# Shaping a nanobody against a bacterial PUA domain

An aspartate sits in a loop just ahead of a helix that begins with threonine, glycine and alanine, placing a negative charge beside a patch of small side chains. That patch belongs to the target, a bacterial PUA domain-containing protein, of which this sequence may be just one domain.

Target: LKTKGSMMIDTGAVAALHLGKSLLSVGVTGIEGDFHKGDAICILNTDKHEIARGLTNYAASDAKKIMGHKSSAFENILGYGGCAEMIHRDDLVLHAGKKS

The binder was a nanobody of 118 residues, with three binding loops, CDR1 to CDR3.

Starting design: QVQLVESGGGLVQAGGSLRLSCAASRSISDILSMGWYRQAPGKQRELVADISIFGITAYADSVKGRFTIARDNAKNTAYLQMNSLKPEDTAVYYCNAFILDDDGYRLWGQGTQVTVSS

Modelled complex:
């Protein structure tokens, strides 16, 4: 699976992913790359280690505008209504924490 | 509404230590992470340390080995032990909490001044 960019997330968002939750924009701290809705992206922890991959619900430009904000603010920020999640849990693959 | 109650901080000589505390005023849901950001005059706010509900920590490179973050989940309280303080650590330190609900949101403390004199 080729990726088109990355999202850096904080420890709260990492914890949410381990709980089987979607990636929310409020936990996104950085965006890199030029990607479109539906593109695969790397999800990086604060040490820039890849912990997951997923399909983004937002292009890079929109993701940068909404990162750090809760979903109730998205329409005001973007001018359109969209998905509440940055990446839905069904489109997200966590890397295993334990190596065999 | 939930508020973050910060304590600690102040003036300390270089090489000294301080301990910051941050407690949620009420427990209404699990706090996924707690931590501190800092901002010095003329600089951008930067992450200092962060700890998740699972104990996963993150530190800025500039504080690794000197600062330790810990969390008491039962009290919804985080502690930042700051050792070997340097003048460049001088800043306002803001406690932060990431609270999961339907949308997820962040709370910020009012900030605590830390001043390290040479």
């Amino acid at each position: 699976l080729k990726t088109k960019g990355s999202m850096m997330i904080d420890t709260g968002a990492v914890a949410a992913l381990h709980l089987g939750k979607s990636l929310l924009s409020v936990g996104v701290t950085g965006i890199e790359g030029d990607f479109h809705k539906g593109d695969a992206i790397c999800i990086l922890n604060t040490d820039k280690h890849e912990i997951a991959r997923g399909l983004t619900n937002y292009a890079a430009s929109d993701a940068k505008k909404i990162m750090g904000h809760k979903s109730s603010a998205f329409e005001n920020i973007l001018g359109y209504g969209g998905c509440a999640e940055m990446i839905h849990r069904d489109d997200l693959v966590l890397h295993a924490g334990k190596k065999s | 509404q939930v508020q973050l109650v910060e304590s600690g901080g102040g003036l300390v000589q270089a090489g000294g230590s301080l301990r910051l505390s941050c407690a949620a005023s009420r427990s209404i849901s699990d706090i996924l992470s707690m931590g501190w950001y800092r901002q010095a005059p003329g600089k951008q706010r930067e992450l200092v340390a962060d700890i998740s509900i699972f104990g996963i920590t993150a530190y800025a490179d500039s504080v690794k080995g000197r600062f330790t973050i810990a969390r008491d989940n039962a009290k919804n309280t985080a502690y930042l032990q700051m050792n070997s303080l340097k003048p460049e650590d001088t800043a306002v330190y803001y406690c932060n909490a990431f609270i999961l609900d339907d949308d997820g949101y962040r709370l910020w403390g009012q900030g605590t001044q830390v001043t390290v004199s040479s």

Residues are numbered sequentially along each chain, without an antibody numbering scheme. Every structure and every effect on binding described here was computed, and none was measured. Each variant was built on the working design, the best so far, and compared with it.

## CDR2 and CDR3 across the site

The first variant combined D50R and D103N. The binder's Asp50, in CDR2, had hydrogen-bonded to the target's Thr11, and Asp103, in CDR3, to the target's Ser71. Introducing the pair sharply lowered predicted affinity. The variant had no reliable binding pose and was set aside. Both substitutions removed a negative charge, and arginine added bulk, but their effects could not be separated.

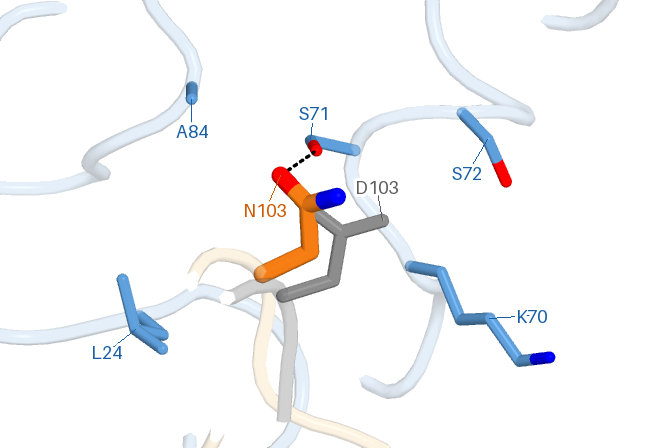
D103N near the target's Leu24, Lys70 and Ser71, with the old side chain in gray, the new one in orange and target residues in blue. In every panel, a dashed line is a polar contact in that particular model; a bond that most other predictions lack is treated as absent in the text.

F98H altered a CDR3 phenylalanine that lay against the target's Gly12, Ala13, Val26 and Gly27. With histidine there, modelled binding held about steady. His98 kept the contacts with Gly12 and Ala13, gave up the others and hydrogen-bonded to the target's Asp10, while the binder's Ser33 came to rest on Thr11. The polar ring may have recovered in bonding what it lost in packing. The working design kept phenylalanine.

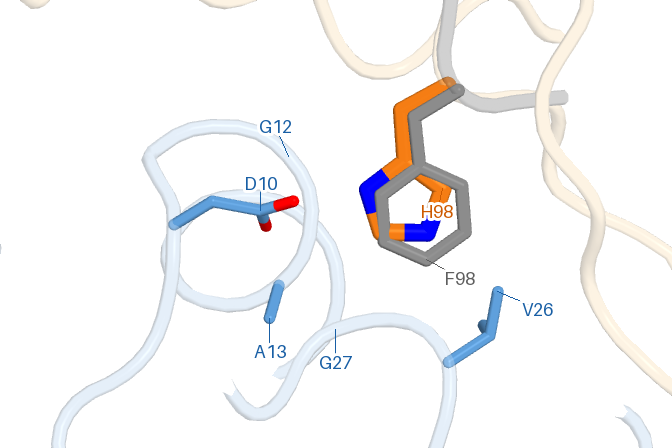
F98H beside the target's Asp10, Gly12, Ala13, Val26 and Gly27.

F98I and L100I replaced the same ring and a nearby CDR3 leucine, which rested on the target's Lys21. The computational call was much worse, and the pair was dropped. No dependable complex emerged. Isoleucine branches close to the backbone and may cover a shallow surface less well than a flat ring, though either substitution could have been responsible.

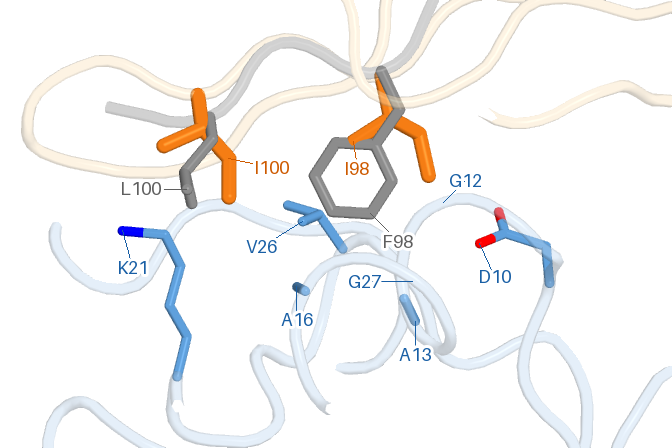
F98I and L100I with the target's Gly12, Ala13, Lys21 and Val26.

A58N and R106Y acted on different loops. The binder's Ala58, in CDR2, had touched the target's Thr46, while Arg106, in CDR3, had formed a salt bridge with Asp10 and a hydrogen bond to the backbone of Val26. The variant's predicted grip tightened, and it became the working design.

Asn58 hydrogen-bonded to both Thr11 and Thr46, and Tyr106 to Asp10. The binder also gained packing of Ser33 on Thr11 and Phe54 on His18, while losing that of Leu32 on Gly12, Ser52 on Thr11 and Phe98 on Gly27. An amide can both donate and accept hydrogen bonds, so asparagine plausibly suited the two threonines, but neither substitution was tried alone.

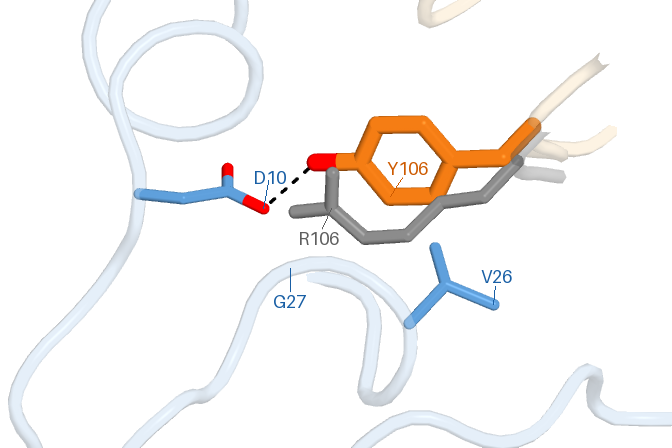
R106Y beside the target's Asp10, Val26 and Gly27.

## The helix face around Thr11

F54R and D103R placed arginines in CDR2 and CDR3. The binder's Phe54 had lain across the target's Ala15, His18, Leu19 and Lys99, and Asp103 still bonded to Ser71. The prediction suggested a far less potent binder than the working design, so neither was kept. Its placement on the target was uncertain. Losing an aromatic ring from a partly hydrophobic patch could explain this, as could reversing the charge at position 103.

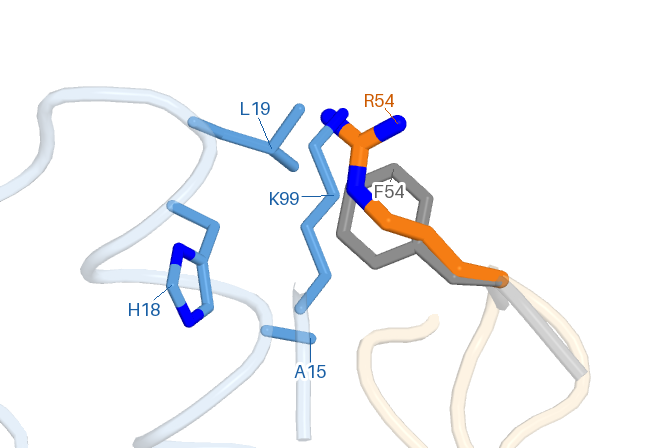
F54R, laid onto the earlier design's pose, with the target's Ala15, His18, Leu19 and Lys99.

S52T added a methyl group to a CDR2 serine that only grazed the target's Thr11 and Ala15. The computed outcome was a large loss of binding, and serine stayed. The variant could not be placed with confidence. Such slight contacts did not explain the loss; the serine may instead have supported the shape of its own loop.

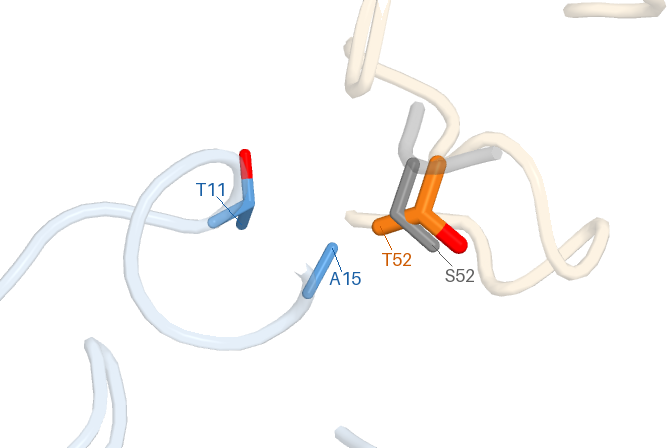
S52T next to the target's Thr11 and Ala15.

D50Y changed the binder's aspartate that both hydrogen-bonded to Thr11 and nestled against it. Introducing tyrosine greatly reduced predicted affinity, and the variant was discarded. It yielded no trustworthy pose. As with the earlier arginine, a large side chain had replaced a short acidic one, which suggested limited room beside Thr11, a need for the carboxylate, or both.

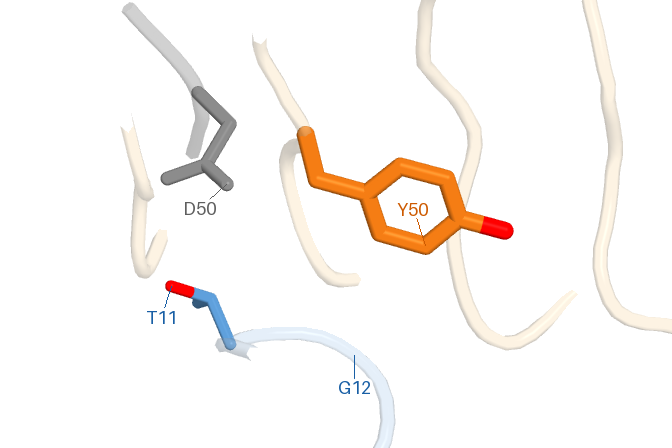
D50Y against the target's Thr11 and Gly12.

S52R and Y106P replaced the binder's serine at the edge of Thr11 and Ala15 and its tyrosine bonded to Asp10. With both introduced, the model showed much looser binding, and the working design stood. No clear binding arrangement remained. Proline cannot donate a hydrogen bond to Asp10, and arginine may have disturbed CDR2, so there were plausible causes in both loops.

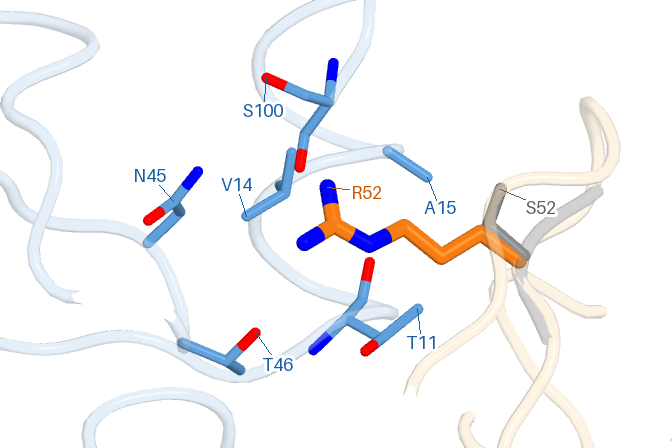
S52R, laid onto the earlier design's pose, near the target's Thr11, Ala15, Asn45 and Thr46.

S52V and D103M made two polar binder residues hydrophobic: the serine brushing Thr11 and Ala15, and the aspartate bonded to Ser71. The predicted verdict was again far worse, and both were left behind. The pose was unresolved. Valine has the branched shape of the threonine tried earlier, while methionine is a poor partner for a serine hydroxyl; either might have mattered.

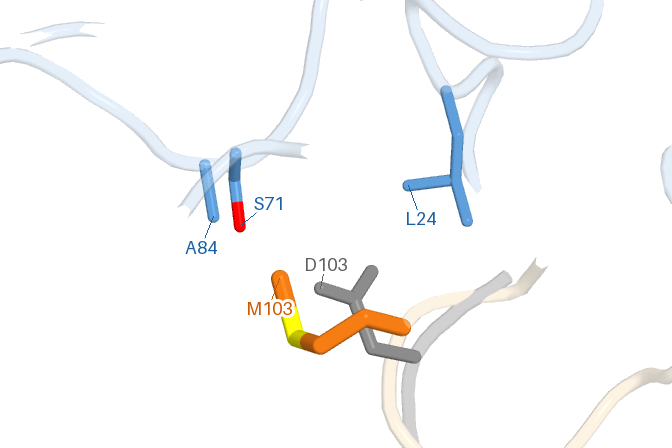
D103M near the target's Leu24, Ser71 and Ala84.

## The flanking loops and Asp10

I56L and F98T changed a CDR2 isoleucine that touched the target's Ser100 and the CDR3 ring, by then resting on Gly12 and Val26. The modelled grip loosened greatly, so the pair was not retained. No convincing complex formed. Like isoleucine before it, threonine removed the ring that histidine had preserved at position 98, although a cost from I56L could not be excluded.

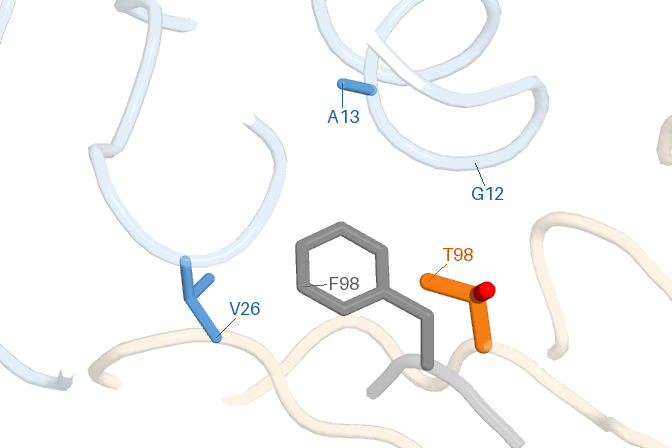
F98T over the target's Gly12, Ala13 and Val26.

I56K and N58F both fell in CDR2, where Ile56 contacted the target's Ser100 and Asn58 linked Thr11 and Thr46. Together they were predicted to render the binder much less potent, and they went no further. The variant's position was left in doubt. Phenylalanine could not reproduce the amide's hydrogen bonds, and the new lysine may have been repelled by the target's Lys99.

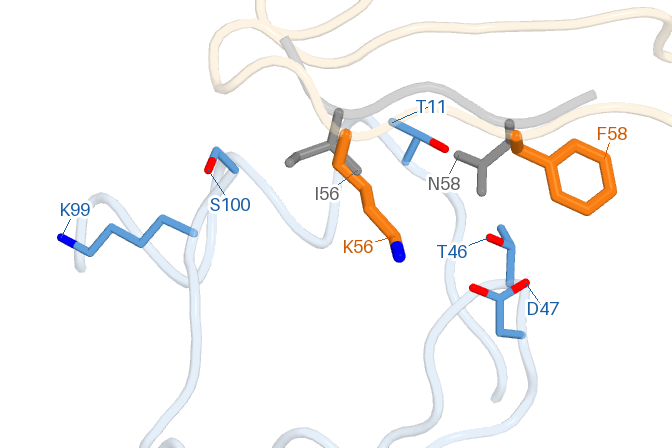
I56K and N58F among the target's Thr11, Thr46, Asp47, Lys99 and Ser100.

S52G and Y106F each trimmed a binder side chain, one in faint contact with Thr11 and Ala15, the other hydrogen-bonded to Asp10. The outcome was a steep predicted loss of binding, leaving the working design unchanged. There was no credible pose to inspect. Phenylalanine lacks the hydroxyl that could bond to Asp10, and glycine may have made CDR2 too flexible.

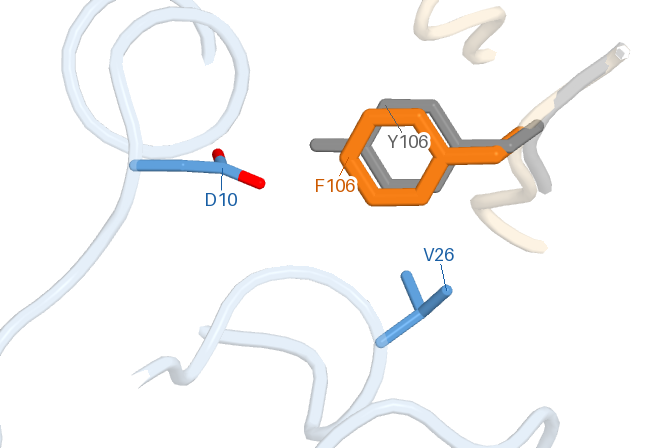
Y106F beside the target's Asp10 and Val26.

S33T and I56F enlarged the binder's Ser33, which sat in CDR1 against Thr11, and Ile56, which sat against Ser100. Introducing them lowered computed affinity substantially, and neither was adopted. The model did not settle on a pose. Crowding at either position was possible but not demonstrated.

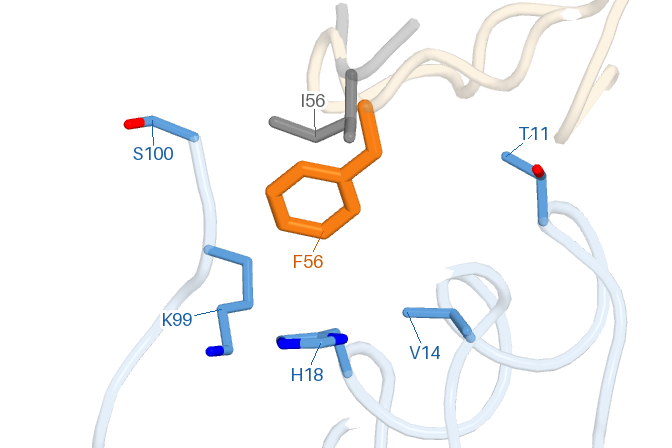
I56F near the target's Thr11, Val14, His18, Lys99 and Ser100.

N58Q and L100P lengthened the binder's amide between Thr11 and Thr46 and replaced its leucine on Lys21. With these in place, predicted binding was far looser, and the variant was abandoned. It lacked a well-defined pose. Glutamine's extra reach may have misaligned the hydrogen bonds, or proline may have distorted CDR3.

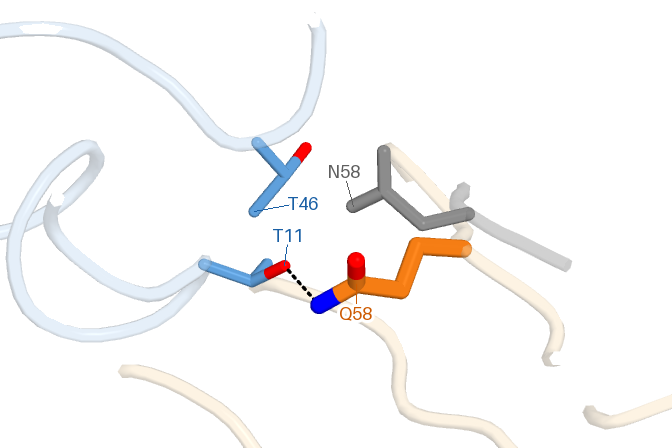
N58Q with the target's Thr11 and Thr46.

## CDR1 and the charged residues of the site

L32P replaced a CDR1 leucine that lay along the target's Ala15, Ala16 and Leu19. The computational call was better, and the substitution joined the working design. Pro32 packed on Gly12 instead. The contacts alone did not account for the gain. Proline may have stiffened CDR1 in a suitable shape, with its compact ring fitting where glycine left the helix surface open.

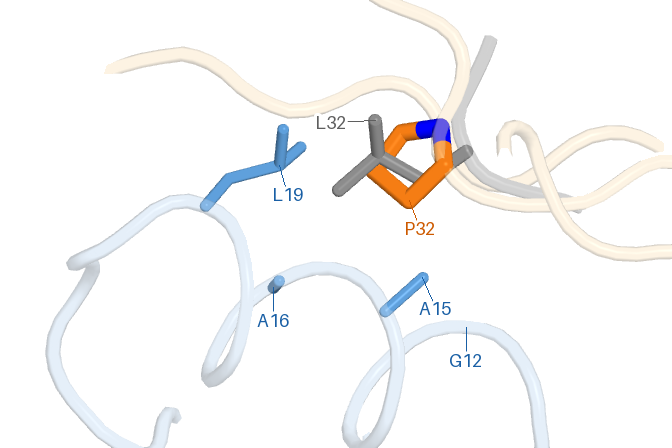
L32P along the target's Gly12, Ala15, Ala16 and Leu19.

D30E and Y106K changed a CDR1 aspartate that had no stable target contact and the CDR3 tyrosine bonded to Asp10. The predicted grip tightened, and both were carried forward. Glu30 formed a salt bridge with the target's Lys21, and Lys106 formed one with Asp10. The binder's Phe98 regained Ala13, while its Tyr105 lost contact with Lys70. Glutamate's longer reach and lysine's positive charge offered plausible explanations, though the credit could not be divided.

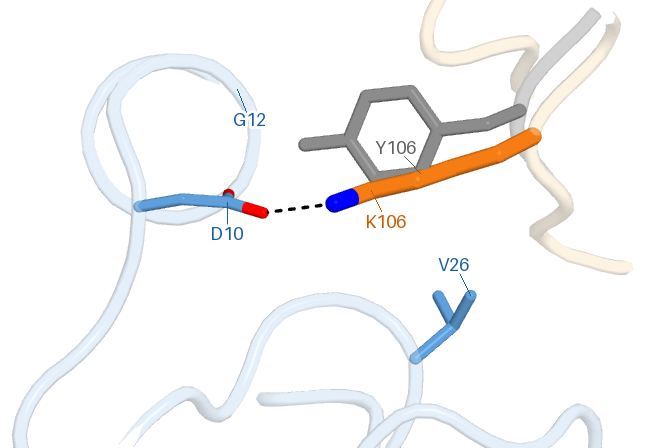
Y106K beside the target's Asp10, Gly12 and Val26.

## The whole interface

That last variant was the best overall. It differed from the start by D30E, L32P, A58N and R106K, the last reached by way of tyrosine. It was predicted to bind far better than the starting design, with a confidently modelled interface.

Final design: QVQLVESGGGLVQAGGSLRLSCAASRSISEIPSMGWYRQAPGKQRELVADISIFGITNYADSVKGRFTIARDNAKNTAYLQMNSLKPEDTAVYYCNAFILDDDGYKLWGQGTQVTVSS

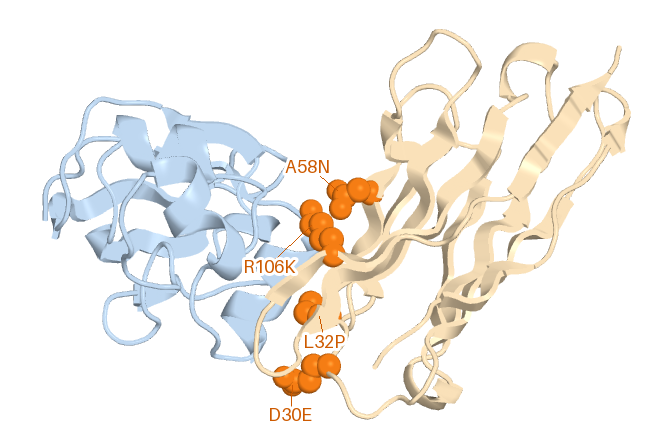
The final complex, with the target in pale blue, the binder in pale orange and side chains that differ from the start as orange spheres.

The predictions favored small polar binder residues around the target's Thr11: Ser33 for packing, Asp50 for hydrogen bonding and Asn58 to reach Thr46 as well. Along the helix they favored compact Pro32 over Gly12 and Ala15, aromatic Phe54 over Ala15, His18 and Leu19, and a flat ring at position 98, where histidine did about as well as phenylalanine.

Around that core, the favored design paired opposite charges, Glu30 with the target's Lys21 and Lys106 with its Asp10. Every working design offered Asp10 a hydrogen-bond donor from position 106. Ile56 against Lys99 and Ser100, Leu100 against Lys21 and Asp103 bonded to Ser71 were all retained, though these were only ever changed in pairs.

The clearest things to avoid, according to the predictions, were tyrosine at position 50 and even the small step from serine to threonine at position 52. Paired substitutions argued more tentatively against removing the rings at 54 and 98, replacing Asn58 or Asp103, or leaving Asp10 without a polar partner.